Designing an antibody Fv against a head-to-tail adaptor

The target is the head-to-tail adaptor from Eubacteriales: MAYADYAFYSGTWHGTMPEADFDKWADRASLEIDRVTFDRAADAPDNMSKRLQLCCCALADQLEAWAALDAKTQAGAVASENVDGYSVSWRDGGTPAAMRADRQSVLSGICSDYLTYPENLMYTGVWRP

The starting antibody, numbered sequentially along each chain, is: VH: QVQLQESGPGLVKPSETLSLTCTVSGFSVGRRNSHWVRQAPGKGLEWLGVILPLDETLYNTPFTSRLTISVDTSKNQFSLKLSSVTAADTAVYYCARMKKSALDHWGQGTLVTVSS VL: EIVLTQSPDFQSVTPKEKVTITCRASQSVNKYLHWYQQKPDQSPKLLIKHATELVSGIPSRFSGSGSGTDFTLTINSLEAEDAATYYCQQTFSGPPTFGQGTKLEIK

The predicted pose of the binder on its target:
Amino acid sequence: MAYADYAFYSGTWHGTMPEADFDKWADRASLEIDRVTFDRAADAPDNMSKRLQLCCCALADQLEAWAALDAKTQAGAVASENVDGYSVSWRDGGTPAAMRADRQSVLSGICSDYLTYPENLMYTGVWRP
Amino acid sequence: QVQLQESGPGLVKPSETLSLTCTVSGFSVGRRNSHWVRQAPGKGLEWLGVILPLDETLYNTPFTSRLTISVDTSKNQFSLKLSSVTAADTAVYYCARMKKSALDHWGQGTLVTVSS
Amino acid sequence: EIVLTQSPDFQSVTPKEKVTITCRASQSVNKYLHWYQQKPDQSPKLLIKHATELVSGIPSRFSGSGSGTDFTLTINSLEAEDAATYYCQQTFSGPPTFGQGTKLEIK
């Protein structure tokens, strides 16, 4: 299922999410790992086990942090419009497509930190959408 | 047990859209890489594209303007549409599953002929 | 794009002999080179993944070797049922490309 379980997340990674939240984000993190490794991670060698667990936890925390930020930003944007009527373009480069590309780049960077040694599981393509 | 089966019209007119569906069992199309590969009569294998987890798609360069791959996870199916076809698109079309970065299961293939 | 060049294009072979097919990549593909067998009117079948790993259910007379740019598929003691076209494929970088194929026929 996911590359890390809650026992690893709380006990080894020292993560702070409740178990239900971690289970959700760990599944999403595991799909991201499978995507960026072109499915190499699914049966990775044993010497990559801990790297995959760490990567899963790092991705899960990042995804949760973005979800929390998005909730605050949406509330803040509404409050900003109500108070001053000021146009909310206080975020630079704020198209949904640009934000998604930026976040995908961050997730790929996290994966590269964990999944290039001792075995390089990362896929590199030149035709990215 | 993993199985893939291509389906769709075997004859398509030039300039029209080729449309195929791959029905999958034994794995979830949403959790594995699902590929389309074709083979012109008497020729080698040509990779067309893939749909990845989280509905991300990658297409081979010559096809980026004409090819769409999509997924229906509720039916465990993924589909191919190739627009503006010519006789050069006549081929056997295969769907395939990737595991460990290799195509370990293939459909039986379906011949699509592009002809007036 | 990484070009895979197979050699030979065609070979007529005698049963029980050793057959060697090569695949050369235009740049390193590490170990992410796979071999497929395609019999007439059939789908390709994965034989070897990651250059050297024999797939479960494939006869042990098949083996693979190499890394980087130079790869070899070997059939020890060829059998009549091995008459097929063999393809290499890389999945290391860029579009996953195939070699042009090597056709084996039995004498």
């Amino acid at each position: 299922m996911a590359y890390a379980d809650y026992a690893f997340y709380s006990g080894t990674w020292h993560g702070t999410m409740p178990e239900a939240d971690f289970d959700k984000w760990a599944d999403r993190a595991s799909l991201e790992i499978d995507r960026v490794t072109f499915d190499r991670a699914a049966d990775a060698p044993d010497n990559m086990s801990k790297r995959l667990q760490l990567c899963c936890c790092a991705l899960a925390d990042q995804l949760e942090a973005w979800a929390a930020l998005d909730a605050k930003t949406q509330a803040g944007a509404v409050a900003s419009e109500n108070v001053d009527g000021y146009s909310v373009s206080w975020r630079d480069g704020g198209t949904p497509a640009a934000m998604r590309a930026d976040r995908q780049s961050v997730l790929s960077g996290i994966c590269s930190d964990y999944l290039t040694y001792p075995e390089n599981l990362m896929y590199t393509g030149v035709w990215r959408p | 047990q993993v199985q893939l089966q291509e389906s769709g019209p075997g004859l398509v007119k030039p300039s029209e859209t080729l449309s195929l569906t791959c029905t999958v069992s034994g794995f979830s199309v949403g959790r594995r890489n699902s590929h389309w590969v074709r083979q012109a009569p008497g020729k080698g294998l040509e990779w067309l594209g893939v749909i990845l987890p989280l509905d991300e798609t990658l297409y081979n360069t010559p096809f980026t303007s004409r090819l769409t791959i999509s997924v229906d996870t509720s039916k465990n199916q993924f589909s191919l549409k190739l627009s503006s076809v010519t006789a050069a698109d006549t081929a056997v079309y295969y769907c395939a599953r990737m595991k460990k970065s290799a195509l370990d299961h293939w459909g039986q293939g379906t011949l699509v002929t592009v002809s007036s | 794009e990484i070009v895979l060049t197979q050699s030979p294009d065609f070979q007529s072979v005698t049963p029980k002999e050793k057959v060697t097919i090569t695949c050369r990549a235009s740049q390193s593909v590490n170990k992410y080179l796979h071999w497929y067998q395609q019999k007439p009117d059939q789908s390709p079948k994965l034989l070897i993944k990651h250059a050297t790993e024999l797939v479960s259910g494939i006869p042990s007379r098949f083996s693979g070797s190499g890394s980087g740019t130079d790869f070899t598929l070997t059939i020890n003691s060829l059998e009549a049922e091995d008459a097929a076209t063999y393809y290499c494929q890389q999945t290391f970088s860029g579009p996953p490309t195939f070699g042009q194929g090597t056709k084996l026929e039995i004498k």

All structures and binding effects here come from computational prediction, not from measurement.

Step 1. What does heavy-chain N33H do in CDR-H1? Result: It is predicted to be helpful and is carried forward. Asparagine only grazes target F38 and D39, whereas histidine rests against both. The ring probably fills this space better, outweighing the loss of heavy-chain R32's salt bridge to target D39 and heavy-chain L52's contact with target F38.

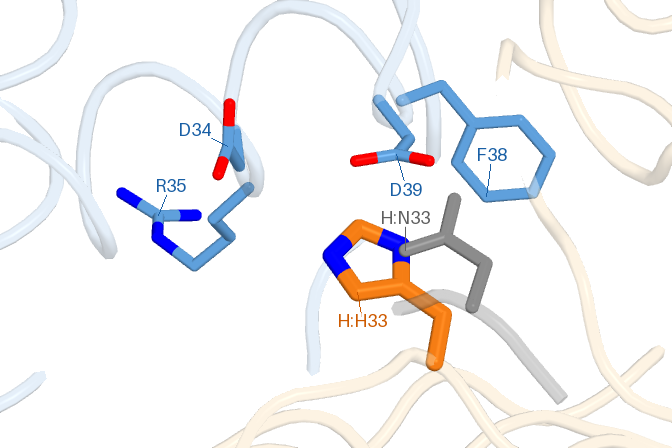
Heavy-chain N33H is shown with the old side chain in gray, the new one in orange, and target D34, R35, F38 and D39 in blue. Here and below, any dashes link polar atoms that lie close in one sampled model; the text follows the consensus of the predictions, so the two can differ.

Step 2. How does adding a side chain in CDR-L3, with light-chain G94S, play out? Result: The substitution is predicted to be harmless, but brings no gain and is not kept. Serine retains glycine's backbone hydrogen bonds to target Y123 and T124 and adds packing against Y123, G125 and W127. More contact does not necessarily make a better design.

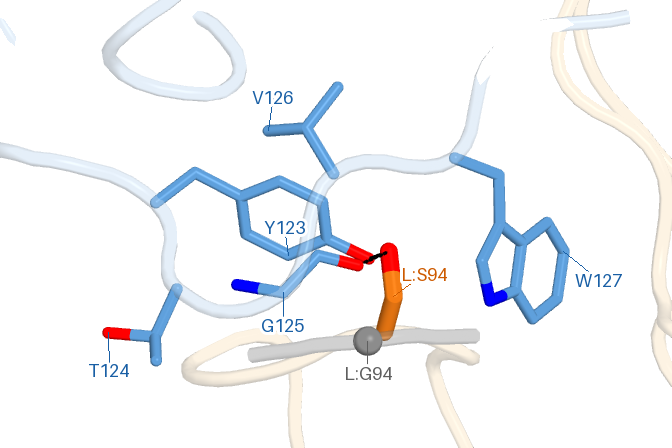
Light-chain G94S is shown with target Y123, T124, G125 and W127.

Step 3. What about a negative charge next door, light-chain S93D? Result: The predicted effect is neutral, so serine stays. Aspartate preserves the hydrogen bonding to target T124 and extends it to the G125 backbone, while heavy-chain E56 gains a salt bridge to target R100. These additions yield no net benefit.

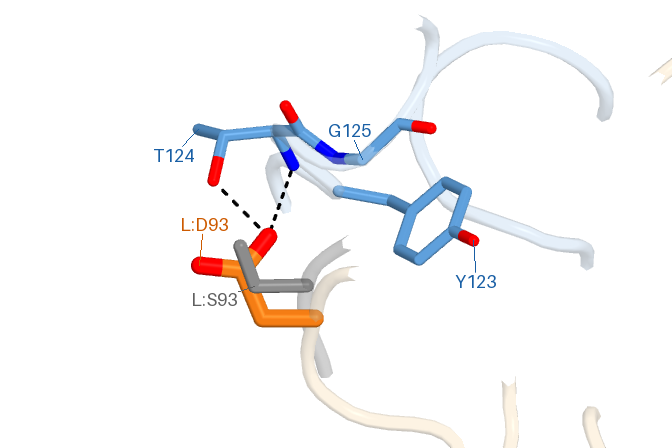
Light-chain S93D appears beside target Y123, T124 and G125.

Step 4. Does the hydroxyl added by light-chain F92Y matter? Result: This is predicted to be harmless, leaving the best design so far unchanged. The CDR-L3 residue trades its backbone hydrogen bond to target R40 for packing on that arginine and a backbone bond to target T124, apparently an even exchange.

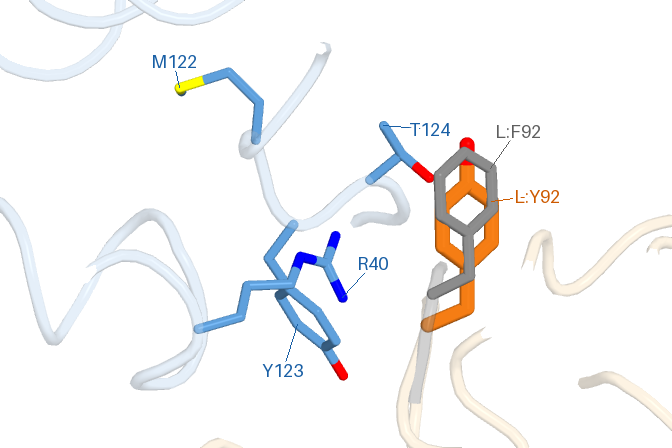
Light-chain F92Y is drawn with target R40, M122, Y123 and T124.

Step 5. What if light-chain S93V replaces a polar side chain with a nonpolar one? Result: The prediction is neutral, and valine is not adopted. Hydrogen bonding from this position to target T124 disappears, while contacts shift elsewhere, including a new salt bridge from heavy-chain E56 to target R35. The serine hydroxyl seems dispensable.

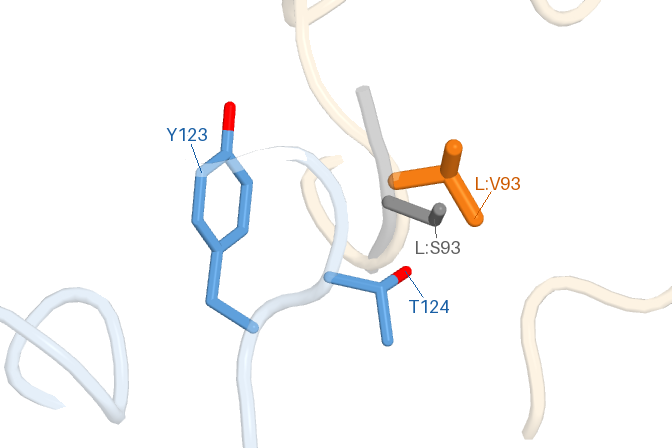
Light-chain S93V is shown near target Y123 and T124.

Step 6. What follows from heavy-chain P53V in CDR-H2? Result: Predicted to be helpful, it joins the best design so far. Valine keeps proline's contact with target L31 and also reaches R35. Heavy-chain H33 now hydrogen-bonds to target D39 and the D34 backbone, and heavy-chain L52 regains target F38, though some contact with target R40 is lost. Removing the rigid proline may let the neighboring residues settle more closely.

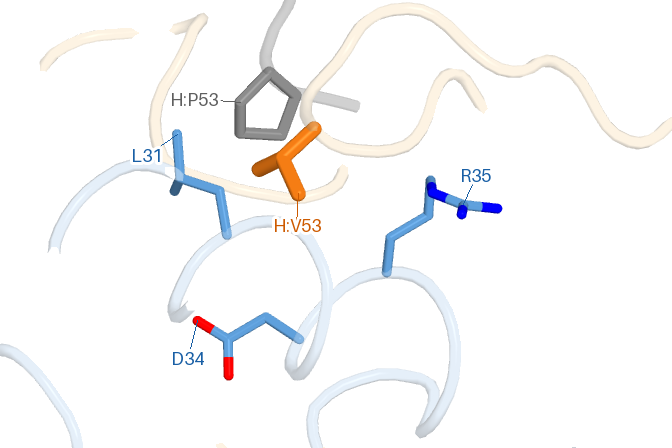
Heavy-chain P53V appears with target L31, D34 and R35.

Step 7. How do heavy-chain H33K and Y59F fare together with light-chain S93F? Result: The set is predicted to be very harmful and is dropped. The antibody cannot be placed reliably, so its new contacts are unknown. Losing the histidine's packing and hydrogen bonds is a plausible cause, since the other replaced residues hardly meet the target, but this step cannot assign blame.

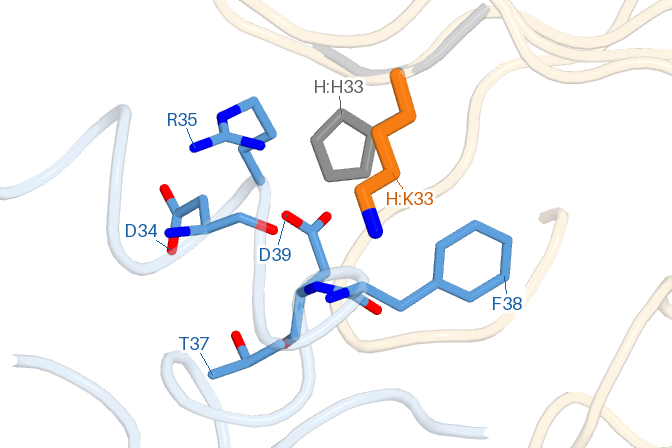
Heavy-chain H33K is laid onto the earlier design's pose, with target D34, F38 and D39.

Step 8. What happens with heavy-chain H33N and S101Y plus light-chain Y32D? Result: This combination is also predicted to be very harmful. No trustworthy arrangement of the complex emerges. Beforehand, heavy-chain H33 lies against target F38 and D39, heavy-chain S101 bonds to the target F38 backbone, and light-chain Y32 leans on target R40. Disturbing this whole patch may be too much, although the individual effects cannot be separated.

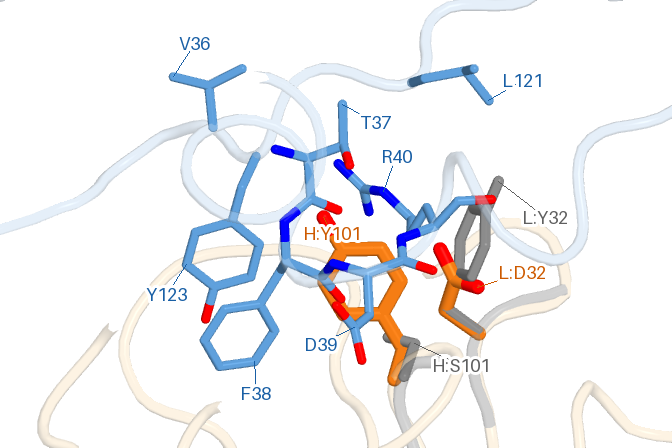
Heavy-chain S101Y and light-chain Y32D are laid onto the earlier design's pose, with target F38, D39, R40 and Y123.

Step 9. How does another proline substitution, light-chain P96L in CDR-L3, turn out? Result: It is predicted to be harmful, and proline stays. Leucine still touches target F38, but light-chain T91 loses that ring and heavy-chain H33 loses its hydrogen bond to target D39. The larger side chain probably disturbs the fit around the ring.

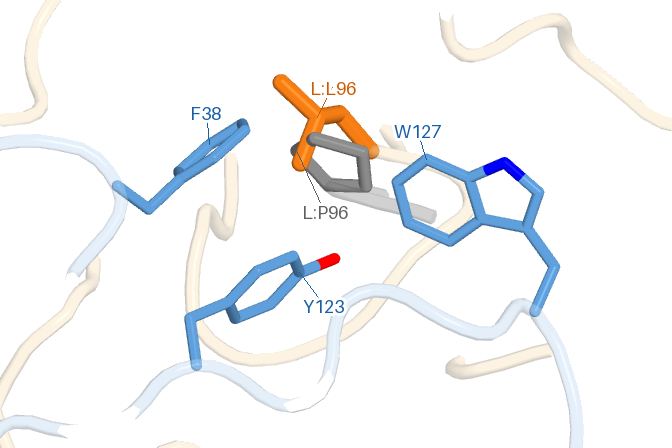
Light-chain P96L is drawn with target F38, Y123 and W127.

Step 10. What if heavy-chain H33G removes a side chain altogether? Result: The prediction is strongly harmful. Glycine makes no lasting contact where histidine engages target D34, F38 and D39. New salt bridges from heavy-chain R32 and K100 to target D39 and D43, respectively, do not compensate. Made alone, this substitution supports the importance of the histidine.

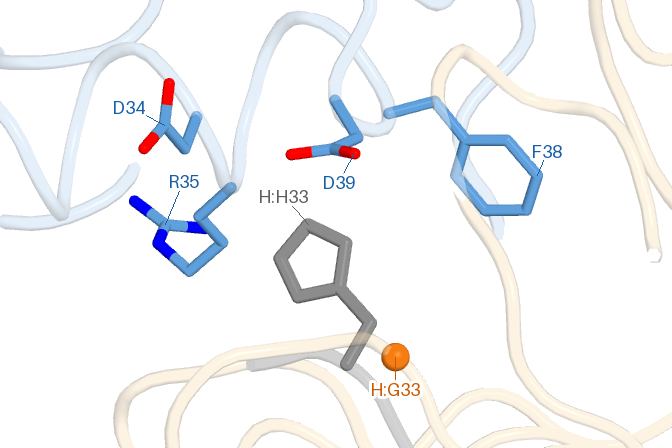
Heavy-chain H33G is shown with target D34, R35, F38 and D39.

Step 11. What does an aromatic ring from heavy-chain L52F do in CDR-H2? Result: It is predicted to be very harmful. Like leucine, phenylalanine contacts target R35 and F38. However, heavy-chain H33 loses its packing on target F38 and its bond to D39, and heavy-chain V53 loses target R35. The ring appears to fit at its neighbors' expense.

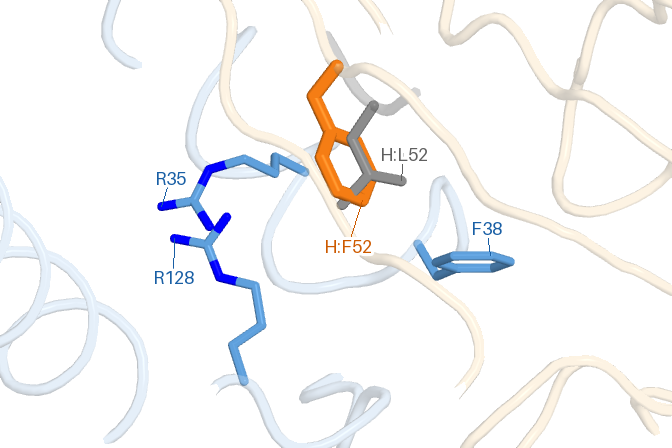
Heavy-chain L52F appears beside target R35, F38 and R128.

Step 12. And taking a ring away, with light-chain F92I? Result: A harmful effect is predicted, so phenylalanine remains. The backbone hydrogen bond to target R40 survives, but the packing against it goes. Since tyrosine is tolerated here, a flat aromatic face probably suits the arginine better than a branched side chain does.

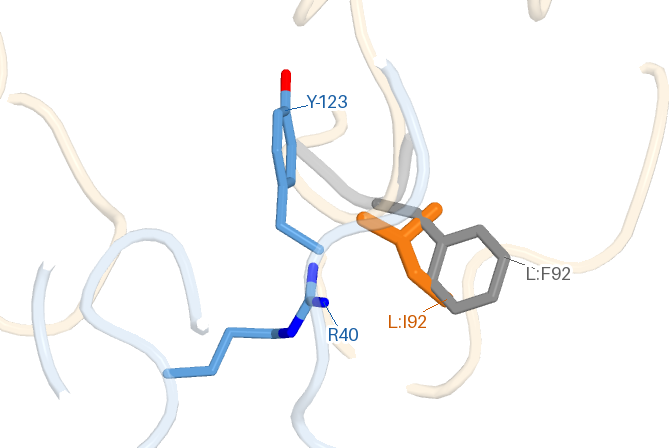
Light-chain F92I is shown with target R40 and Y123.

Step 13. How does the polar ring of heavy-chain L52H compare with leucine? Result: It is predicted to be very harmful. Histidine keeps target R35 but leaves F38, touching L31 and W127 instead. Heavy-chain H33 loses its bond to the target D34 backbone, and heavy-chain V53 again loses target R35. Both rings tried here upset nearby contacts, suggesting that leucine's shape matters.

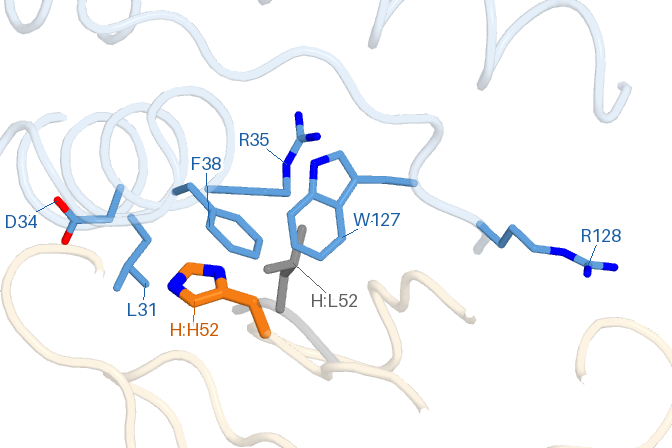
Heavy-chain L52H is drawn with target L31, R35, F38 and W127.

Step 14. What comes of an aromatic run in CDR-H2, heavy-chain T57W, L58Y and Y59F? Result: Together they are predicted to be harmful and are discarded. Tryptophan reaches target R128 and P129 where threonine has no stable contact. Tyrosine adds target V126 to leucine's contacts, and phenylalanine meets target P129. These added contacts do not explain the decline.

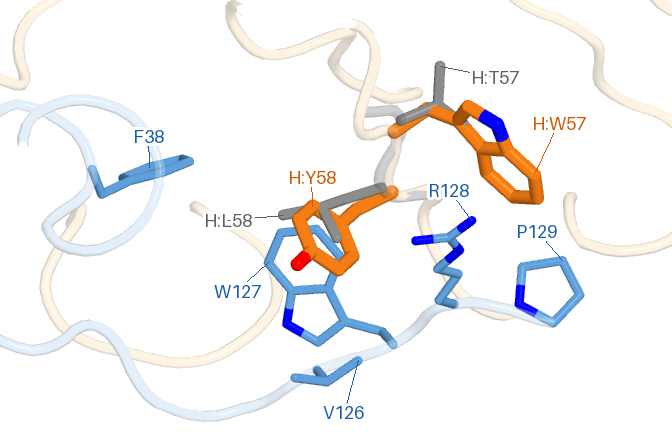
Heavy-chain T57W and L58Y appear with target V126, W127, R128 and P129.

Step 15. What if heavy-chain L52F comes with heavy-chain E56L and Y59F? Result: The group is predicted to be strongly harmful. Replacing glutamate removes its salt bridges to target R35 and R128, and heavy-chain H33 and V53 lose the same contacts as in step 11. Heavy-chain L52F could account for the outcome alone, so the cost of removing the charge is uncertain.

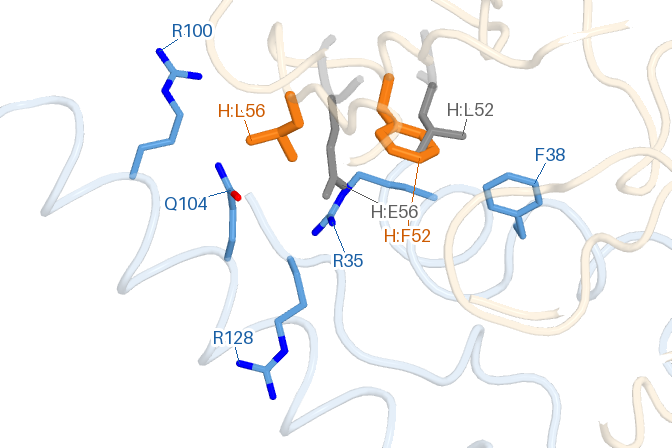
Heavy-chain L52F and E56L are shown with target R35, F38, Q104 and R128.

Step 16. How does heavy-chain K99Y do alongside light-chain S93G and G94S? Result: The combination is predicted to be helpful, and all three are carried forward. In CDR-H3, tyrosine only brushes target D39, as lysine does. Light-chain G93 now supplies the backbone hydrogen bond to target Y123, while light-chain S94 packs against that residue and gives up the bond to target T124. Heavy-chain K100 gains target A42, heavy-chain S101 bonds to the target R40 backbone, and heavy-chain L58 shifts from target W127 to G125. The loops may be seated better, but no single substitution can take the credit.

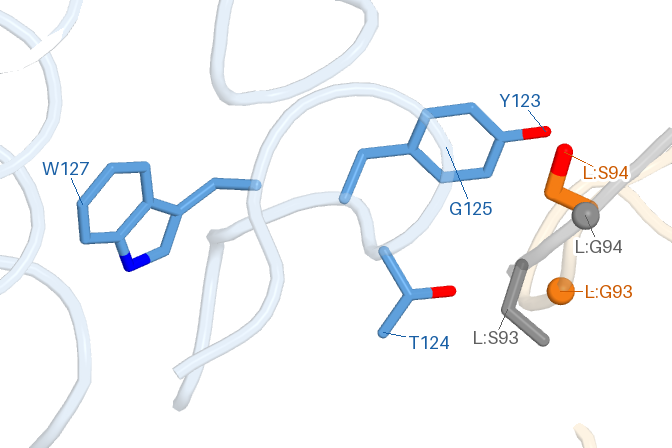
Light-chain S93G and G94S are drawn with target Y123, T124, G125 and W127.

Step 17. What does heavy-chain K100Y do at the adjacent CDR-H3 position? Result: It is predicted to be very harmful, and lysine stays. Lysine lies against target A42 and D43 and bonds through its backbone to D39, whereas the tyrosine variant has no dependable placement. A flexible, positive side chain plausibly suits this acidic patch better than a bulky ring.

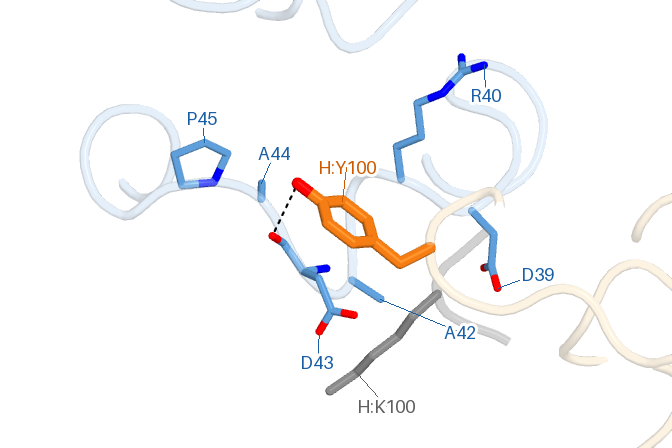
Heavy-chain K100Y is laid onto the earlier design's pose, with target D39, R40, A42 and D43.

The best design overall carries heavy-chain N33H, P53V and K99Y with light-chain S93G and G94S. It is predicted to be far better than the start, and its interface is modelled with confidence.

Its sequence is: VH: QVQLQESGPGLVKPSETLSLTCTVSGFSVGRRHSHWVRQAPGKGLEWLGVILVLDETLYNTPFTSRLTISVDTSKNQFSLKLSSVTAADTAVYYCARMYKSALDHWGQGTLVTVSS VL: EIVLTQSPDFQSVTPKEKVTITCRASQSVNKYLHWYQQKPDQSPKLLIKHATELVSGIPSRFSGSGSGTDFTLTINSLEAEDAATYYCQQTFGSPPTFGQGTKLEIK

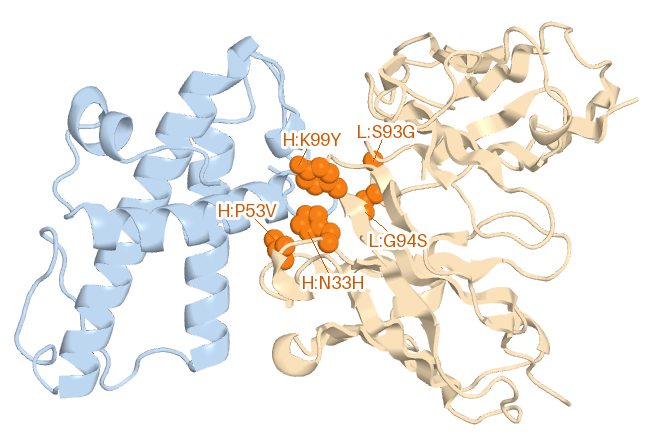
The whole final complex shows the target in pale blue, the antibody in pale orange, and the side chains that differ from the start as orange spheres.

What, then, does this target want? The predictions favor a close fit around target F38 and D39. Heavy-chain H33 provides both packing and hydrogen bonds there, while heavy-chain H35, L52 and M98 and light-chain T91 and P96 surround the phenylalanine. Along the target helix bearing L31 and R35, they favor aliphatic side chains at heavy-chain L52 and V53, with heavy-chain E56 retained as a salt-bridge partner. Target R40 appears to prefer an aromatic residue at light-chain 92, and the patch around target D43 prefers lysine to tyrosine at heavy-chain 100.

Light-chain positions 93 and 94, near target Y123 and T124, tolerate several small side chains. The predictions argue against replacing heavy-chain H33, putting a ring at heavy-chain 52, enlarging light-chain P96 to leucine, or loading heavy-chain 57 to 59 with aromatics merely to gain contact.